Target, a DUF3024 domain-containing protein from Bacteroidota: MTEGKTIDFTEAQIKQFVESKRPPVEIRNKVDIGYTYNNNVLEIFEMRPRWNNPSEFIQSPIAKARYVKSKELWKLYWKRASGKWEAYDTETDIKGADQMLKVIGEDKYGCFWG

Starting design, a 63-residue minibinder: MKLSKEEILLIFYLLRRAGNKIISRFFRRVEEETGKKGKGEEFFREIRRKFEEFLSEIEKKLV

Structure prediction before any mutation:
């Protein structure tokens, strides 16, 4: 099926990272972690059921990362309480997906997971 | 009081999220107090690691 398809190592790294952040399977119907990765843009979010309609899930943004091809680096963004995306300028020159994911996962300043 | 397995797992997920946020807040305060980027970084990384280990051991005993 996929034998002739180029393997996207970046998305494989993202999938592994997100899987490591997911809660135990037993409570994923109450809270879970998901992502989208399209056109060099990664978005990571928490999911939980709507209080008044449990068949619908609410997505709460955690992090956004965009790979800027012309500069060959990742730019990170976090969402402020105001609802506004803000550039994460604390780390610069993030060249690899592994470094990008490590910055998000460590969250030294509590910008992403909190 | 008795907690179901699912309640225990959810409480510990919430504890991880809240605790890590508080640890990060303390790191920010150390940088502000000293004026030095990265001051205390290794200490708070170690605390975060031990926090996870501590919660995981307790959670394991309860579920």
């Amino acid at each position: 099926m996929t034998e002739g398809k180029t393997i996207d190592f970046t998305e494989a790294q993202i999938k592994q990272f997100v899987e490591s952040k997911r809660p135990p399977v037993e409570i994923r119907n109450k809270v879970d972690i998901g992502y989208t990765y399209n056109n060099n843009v990664l978005e990571i979010f928490e999911m939980r059921p709507r209080w008044n309609n449990p068949s619908e899930f609410i997505q709460s943004p955690i992090a956004k990362a965009r790979y800027v091809k012309s500069k060959e680096l990742w730019k990170l963004y976090w969402k402020r309480a105001s609802g506004k995306w803000e550039a994460y300028d604390t780390e610069t020159d993030i060249k690899g997906a592994d470094q990008m994911l490590k910055v998000i996962g460590e969250d030294k300043y509590g910008c992403f997971w909190g | 009081m008795k907690l179901s397995k699912e309640e225990i797992l959810l409480i510990f997920y919430l504890l991880r999220r809240a605790g890590n946020k508080i640890i990060s807040r303390f790191f920010r305060r150390v940088e502000e107090e000293t004026g030095k980027k990265g001051k205390g970084e290794e200490f708070f990384r170690e605390i975060r690691r031990k926090f996870e280990e501590f919660l995981s051991e307790i959670e394991k005993k309860l579920v």

The target site runs from a nonpolar patch (Pro23, Pro24, Ile27, Val31), past the acidic Glu46, to a mostly loop segment spanning Glu106 to Gly114. The binder lays its first helix across this surface, while its second helix approaches target Glu106 and Lys108. All structures and outcomes here are computed, not measured in a laboratory. Each round modifies the best design so far, called the parent sequence, and is compared with it.

## Round 1

Binder Tyr13 rests against target Pro23 and Val31 and hydrogen-bonds to Glu46. Is predicted binding gained or reduced with Y13T?

Result: Reduced. Threonine only grazes the nonpolar patch and is probably too short to reach Glu46. Binder Arg17 also loses contact with target Trp113.

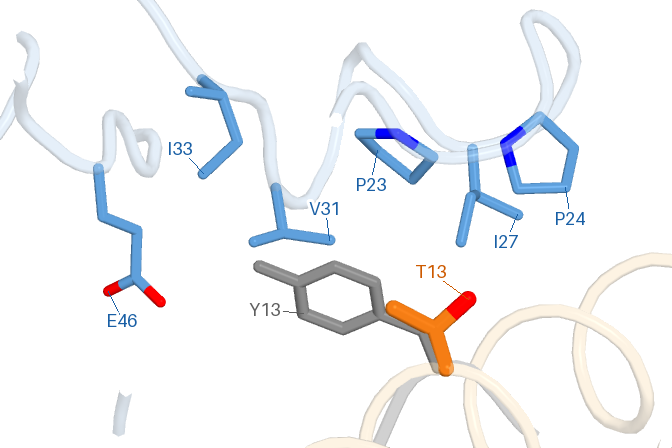
Y13T, with the old side chain gray, the new one orange, and target residues including Pro23, Val31 and Glu46 blue. Each close-up shows one of several predicted models, with close polar atoms joined by dashes; a bond that most other predictions lack is treated as absent in the text.

## Round 2

Binder Leu9 touches target Pro24, Glu26 and Ile27. Binder Arg17 forms a salt bridge with target Glu46, leans on Trp113 and hydrogen-bonds to its backbone. Evaluate L9I+R17Y: is the predicted binder better, worse or equivalent?

Result: Far worse. No reliable bound arrangement emerges, so contacts cannot explain the drop. Losing the arginine's charge is one possible cause.

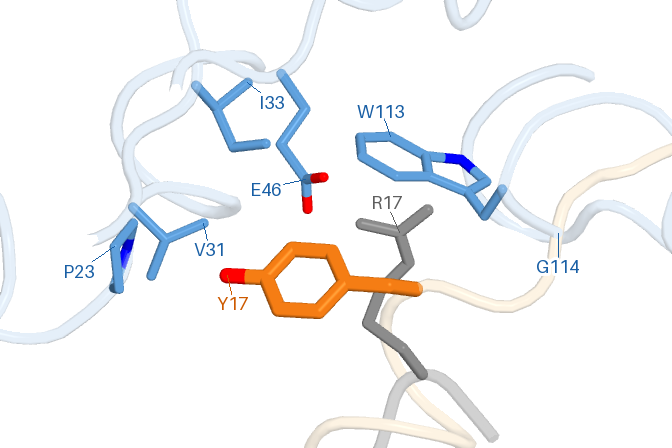
R17Y, overlaid on the parent's pose, near target Glu46 and Trp113.

## Round 3

Binder Ser24 hydrogen-bonds to the target backbone at Asp107, Lys108 and Gly110, while binder Phe27 lies against Lys108 and Tyr109. Is S24N+F27Y favourable or unfavourable for modelled binding?

Result: Strongly unfavourable. Asn24 keeps only the Asp107 hydrogen bond, while Tyr27 retains the ring's contacts. Asparagine may crowd the loop, though either substitution could be responsible.

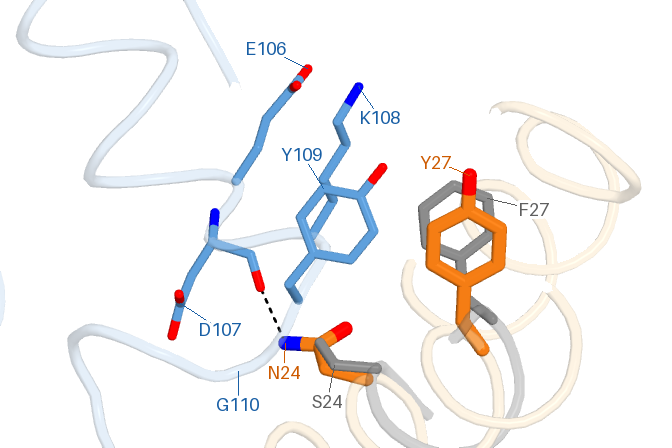
S24N+F27Y beside target Asp107 through Gly110.

## Round 4

Binder Lys5 pairs with target Glu26, as binder Arg17 does with Glu46. Is predicted binding gained or reduced with K5R+R17F?

Result: Greatly reduced. The binder cannot be placed with confidence. Since K5R preserves charge, suspicion falls on having an aromatic ring at position 17 again.

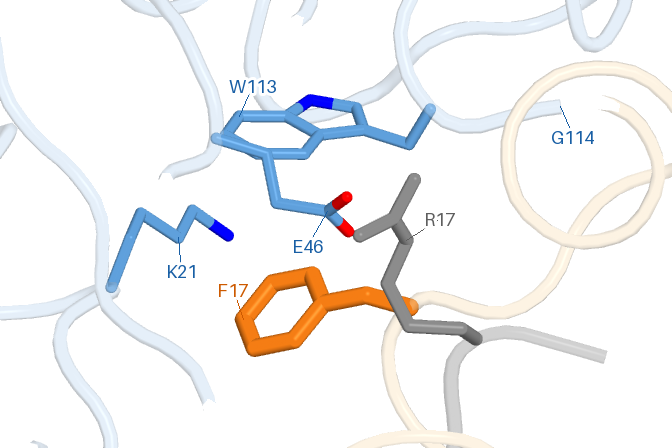
R17F near target Glu46, Trp113 and Gly114.

## Round 5

Binder Leu14 has no lasting contact with the target. Does L14Y give a better, worse or equivalent predicted binder?

Result: Better, and L14Y enters the parent sequence. Tyr14 brushes target Val31 and Arg48, and binder Leu10 now meets target Lys30. The larger ring may help seat the helix, although such light contacts explain little.

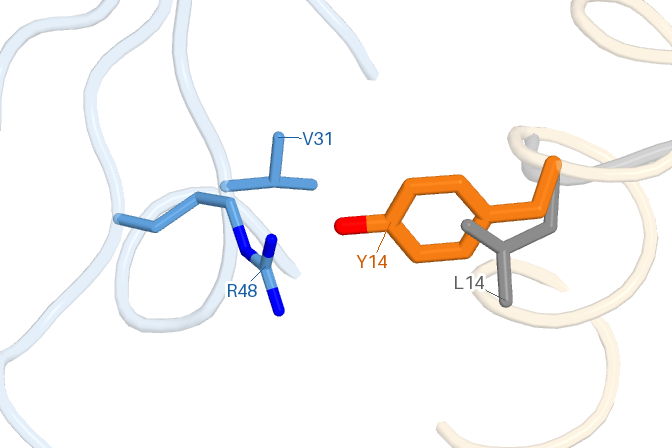
L14Y beside target Val31 and Arg48.

## Round 6

Binder Tyr13 spans the nonpolar patch and target Glu46, while binder Glu31 touches and hydrogen-bonds to target Tyr109. Is Y13W+E31D favourable or unfavourable for computed binding?

Result: Unfavourable. Asp31 preserves the Tyr109 contacts. Trp13 extends to target Arg22 and Ile33 but gives up the Glu46 bond, and binder Arg17 loses target Trp113. The added bulk may displace neighbouring contacts.

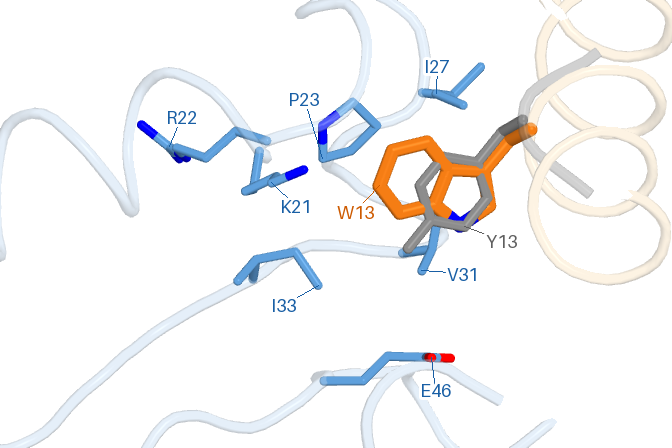
Y13W among target Arg22, Pro23, Val31, Ile33 and Glu46.

## Round 7

Binder Glu6 touches target Glu26, and binder Phe27 covers target Lys108 and Tyr109. Is predicted binding gained or reduced with E6F+F27A?

Result: Reduced. Phe6 finds target Ile27 and Lys30, but binder Leu9 and Leu10 respectively lose those partners. Ala27 scarcely reaches Lys108, so the missing ring plausibly contributes.

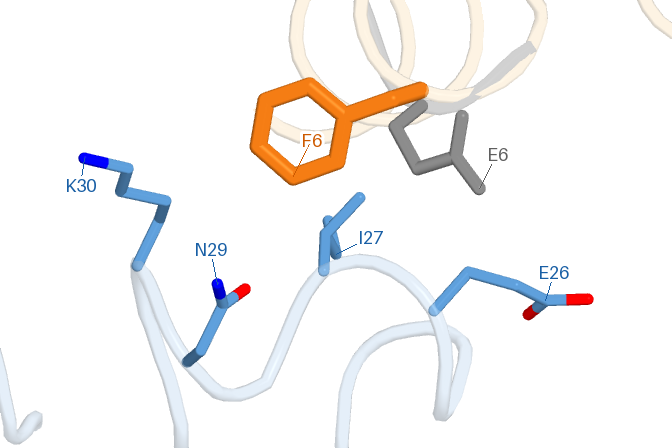
E6F near target Glu26, Ile27 and Lys30.

## Round 8

Binder Tyr13 contacts target Pro23, Val31 and Glu46, and binder Phe27 contacts Lys108 and Tyr109. Evaluate Y13D+F27Y: is the modelled binder better, worse or equivalent?

Result: Far worse. Tyr27 keeps the same partners, but Asp13 makes only glancing contact, and binder Arg17 loses target Trp113. A carboxylate probably suits neither the nonpolar patch nor nearby Glu46.

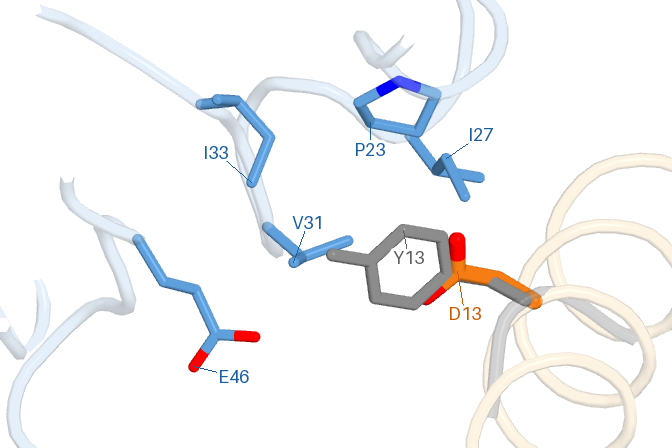
Y13D near target Pro23, Val31 and Glu46.

## Round 9

Binder Lys5 makes a salt bridge with target Glu26. Is K5N favourable or unfavourable for predicted binding?

Result: Neither; it looks neutral, and the parent sequence stays. Asn5 has no persistent target contact, suggesting that the bridge contributes little, as is common for ion pairs exposed to water.

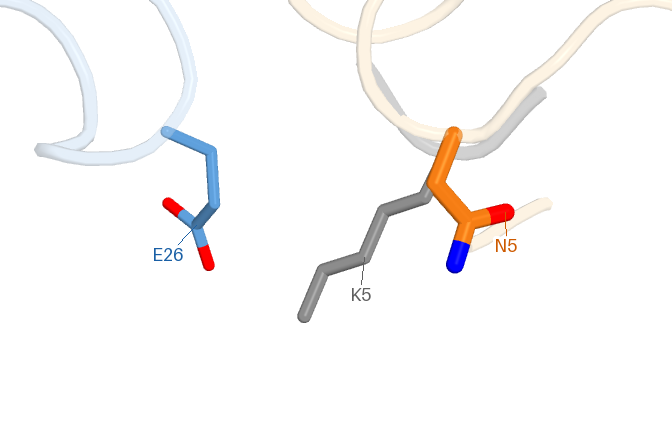
K5N beside target Glu26.

## Round 10

Binder Leu9 sits against target Pro24, Glu26 and Ile27, while binder Arg17 engages Glu46 and Trp113. Is computed binding gained or reduced with L9T+R17K?

Result: Reduced. Thr9 loses Glu26, and Lys17 keeps the salt bridge but loses Trp113. Charge alone may not replace arginine's broad, hydrogen-bonding tip, though the smaller residue at position 9 could also matter.

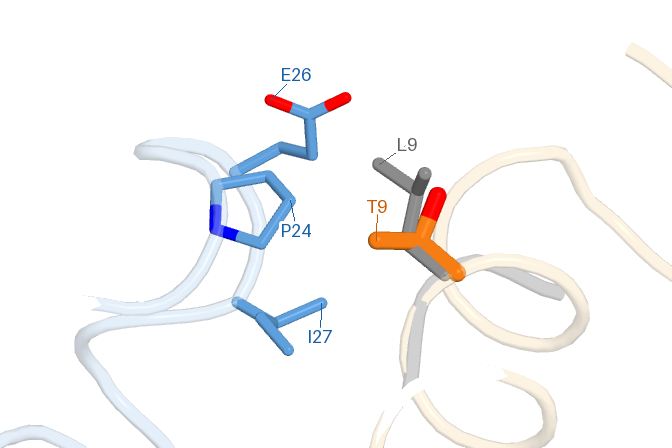
L9T beside target Pro24, Glu26 and Ile27.

## Round 11

Binder Tyr14 lightly contacts target Val31 and Arg48, and binder Phe27 rests on Lys108 and Tyr109. Does Y14L+F27Y give a better, worse or equivalent predicted binder?

Result: Worse. Leu14 has no steady partner, and binder Leu10 loses target Lys30, which pairs with binder Glu6. Tyr27 retains the ring's contacts. Undoing round 5 could account for the decline.

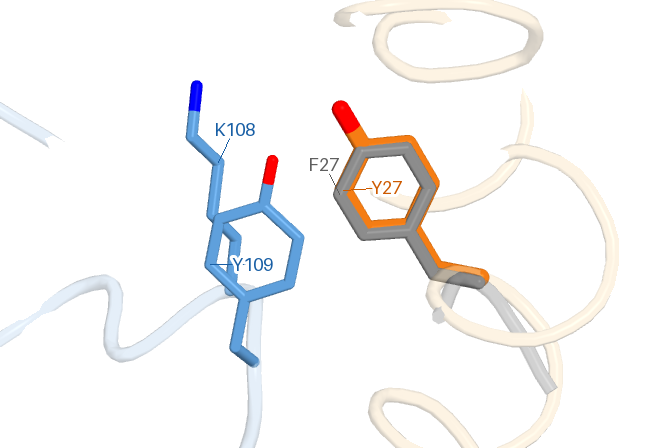
F27Y beside target Lys108 and Tyr109.

## Round 12

Binder Arg45, on the second helix, forms a salt bridge with target Glu106. Is R45F favourable or unfavourable for modelled binding?

Result: Neither; it looks neutral and is not kept. Phe45 lies against target Glu106 and Lys108, so new packing may offset the lost bridge.

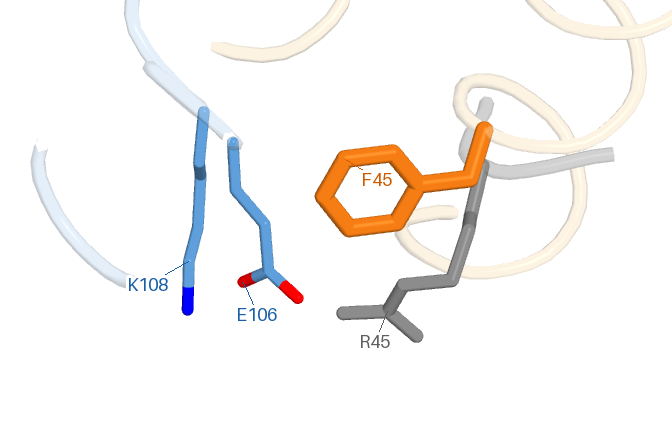
R45F beside target Glu106 and Lys108.

## Round 13

Binder Tyr13 contacts the nonpolar patch and target Glu46, while binder Ser24 hydrogen-bonds to the backbone of target Asp107 and Lys108. Is predicted binding gained or reduced with Y13W+S24G?

Result: Neither; it is about unchanged, and the parent sequence stays. Both positions lose those hydrogen bonds, but Trp13 adds target Ile33, and binder Asn20 gains bonds to Asp107 and the Trp113 backbone. These gains may compensate.

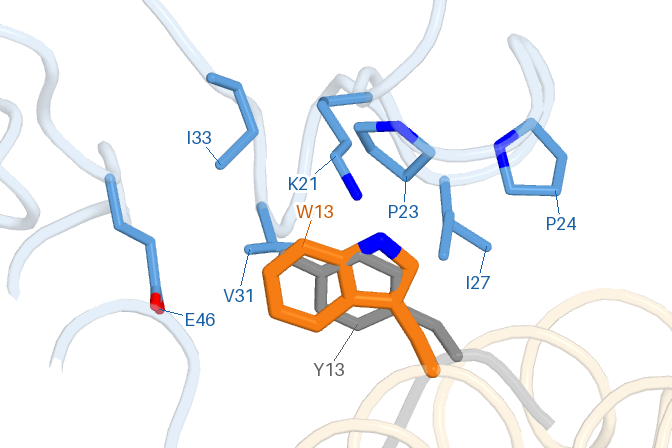
Y13W near target Pro23, Val31, Ile33 and Glu46.

## Round 14

Binder Tyr13 hydrogen-bonds to target Glu46, and binder Arg45 pairs with Glu106. Evaluate Y13F+R45N: is the predicted binder better, worse or equivalent?

Result: Worse. Phe13 keeps target Pro23 and Val31 but lacks the hydroxyl for Glu46. Asn45 has no lasting contact, and binder Arg17 loses its bond to target Trp113. Any of these losses could contribute.

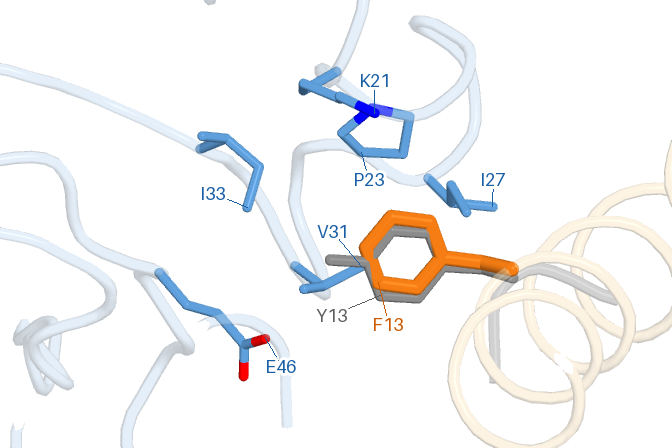
Y13F beside target Pro23, Val31 and Glu46.

## Round 15

Binder Ser24 bonds to the target backbone at Asp107 and Lys108, and Lys37 in the binder's loop does so at Thr90. Is S24G+K37H favourable or unfavourable for computed binding?

Result: Neither; the pair looks neutral and is not kept. Gly24 skims the target loop, and His37 has no steady partner. The lost hydrogen bonds appear dispensable.

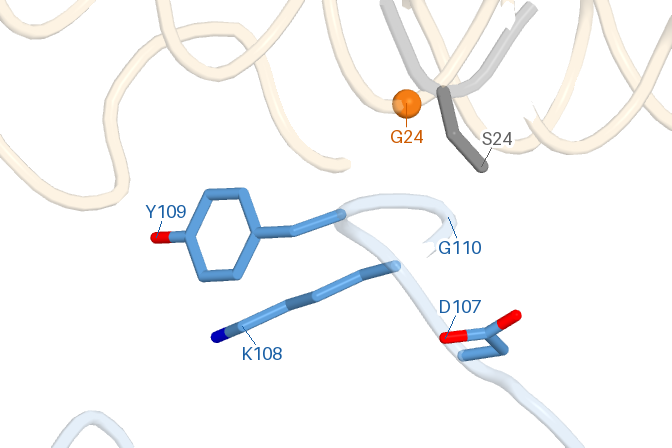
S24G beside target Asp107 through Gly110.

## Round 16

Binder Phe27 presses against target Lys108 and Tyr109. Is predicted binding gained or reduced with F27H?

Result: Reduced. His27 loses Tyr109 and only grazes Lys108. This single substitution suggests that a smaller, more polar ring is a poorer partner for the lysine's hydrocarbon stem and the tyrosine's ring.

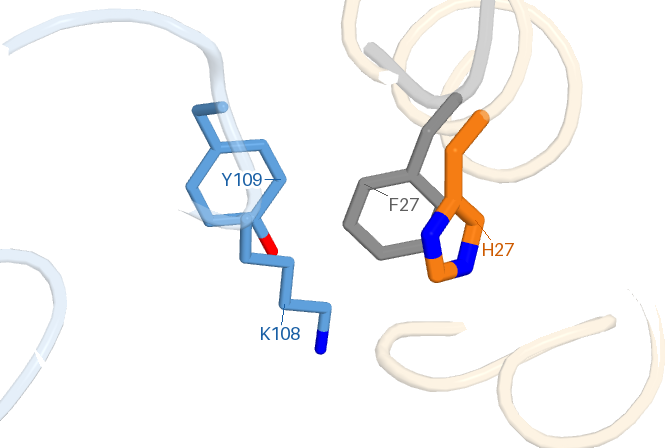
F27H near target Lys108 and Tyr109.

## Round 17

Binder Ser24 hydrogen-bonds to the backbone of target Asp107 and Lys108, and binder Arg48 to that of Lys108. Does S24G+R48K give a better, worse or equivalent modelled binder?

Result: Better, and both substitutions enter the parent sequence. Gly24 lightly touches the loop, and Lys48 bonds to the backbone of target Glu106 and Asp107. Binder Asn20 gains bonds to Asp107 and Trp113, while binder Arg17 moves its backbone bond to target Gly114. Since S24G appears in two neutral pairs, the gain may depend on Lys48 or on the combination.

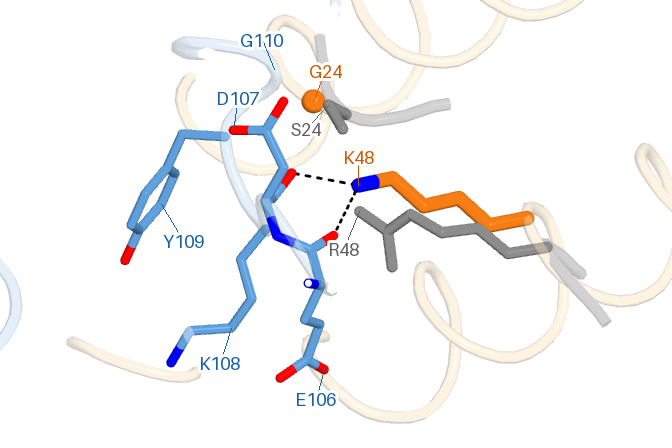
S24G+R48K beside target Glu106 through Gly110.

## Round 18

Binder Arg17 now links target Glu46, Trp113 and Gly114. Is R17S favourable or unfavourable for predicted binding?

Result: Unfavourable. Ser17 has only a faint contact with Gly114, and binder Asn20 loses its hold on target Asp107 and Trp113. Arginine seems to support its neighbour's contacts as well as supplying charge and reach.

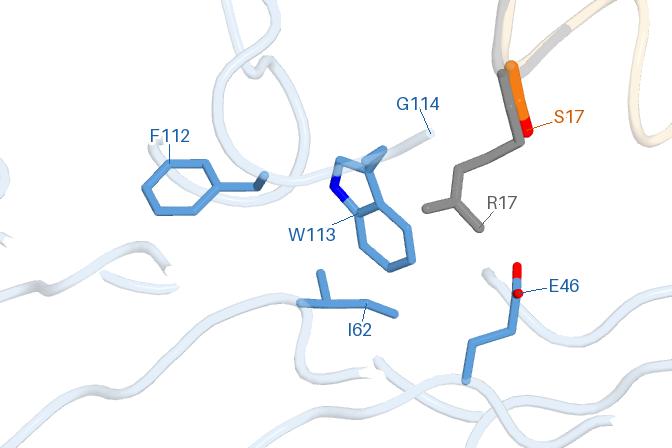
R17S near target Glu46, Trp113 and Gly114.

## Round 19

Binder Asn20 hydrogen-bonds to target Asp107 and the Trp113 backbone, while binder Arg28 leans on Tyr109. Is computed binding gained or reduced with N20G+R28M?

Result: Reduced. Met28 keeps the Tyr109 contact, whereas Gly20 merely brushes target Gly110. Losing the asparagine's bonds is the likelier cause, though it is not tested alone.

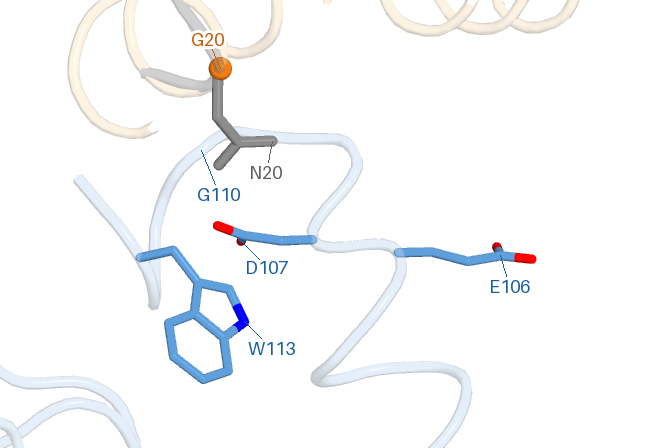
N20G near target Asp107, Gly110 and Trp113.

## The final design and what the target wants

The best design carries L14Y+S24G+R48K and is predicted to bind far better than the start, with a confidently modelled interface.

Final sequence: MKLSKEEILLIFYYLRRAGNKIIGRFFRRVEEETGKKGKGEEFFREIKRKFEEFLSEIEKKLV

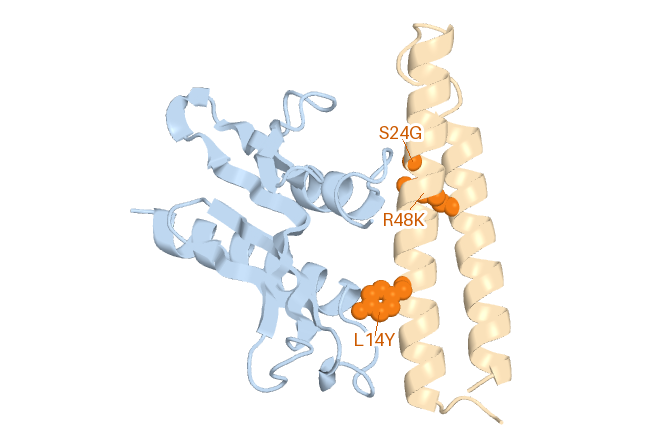
The final complex, with the target pale blue, the binder pale orange and the side chains that differ from the start as orange spheres.

The predictions favour an interface carried by the binder's first helix. Tyr13 offers both a ring for the target's nonpolar patch and a hydroxyl for Glu46. Binder Arg17 supplies a long, positive side chain linking target Glu46 to Trp113 and Gly114, and binder Phe27 provides a nonpolar ring for target Lys108 and Tyr109. The binder also benefits from tyrosine at 14, from glycine at 24 together with lysine at 48, and probably from a hydrogen-bonding amide at 20.

The predictions argue against short polar residues at binder positions 13 and 17 and against shrinking the ring at 27. Aromatics at 17, asparagine at 24 and tyrosine at 27 also look risky, although each is seen only in paired substitutions. The binder's contacts from Lys5 and Lys37 appear expendable, as does the Arg45 salt bridge when packing replaces it.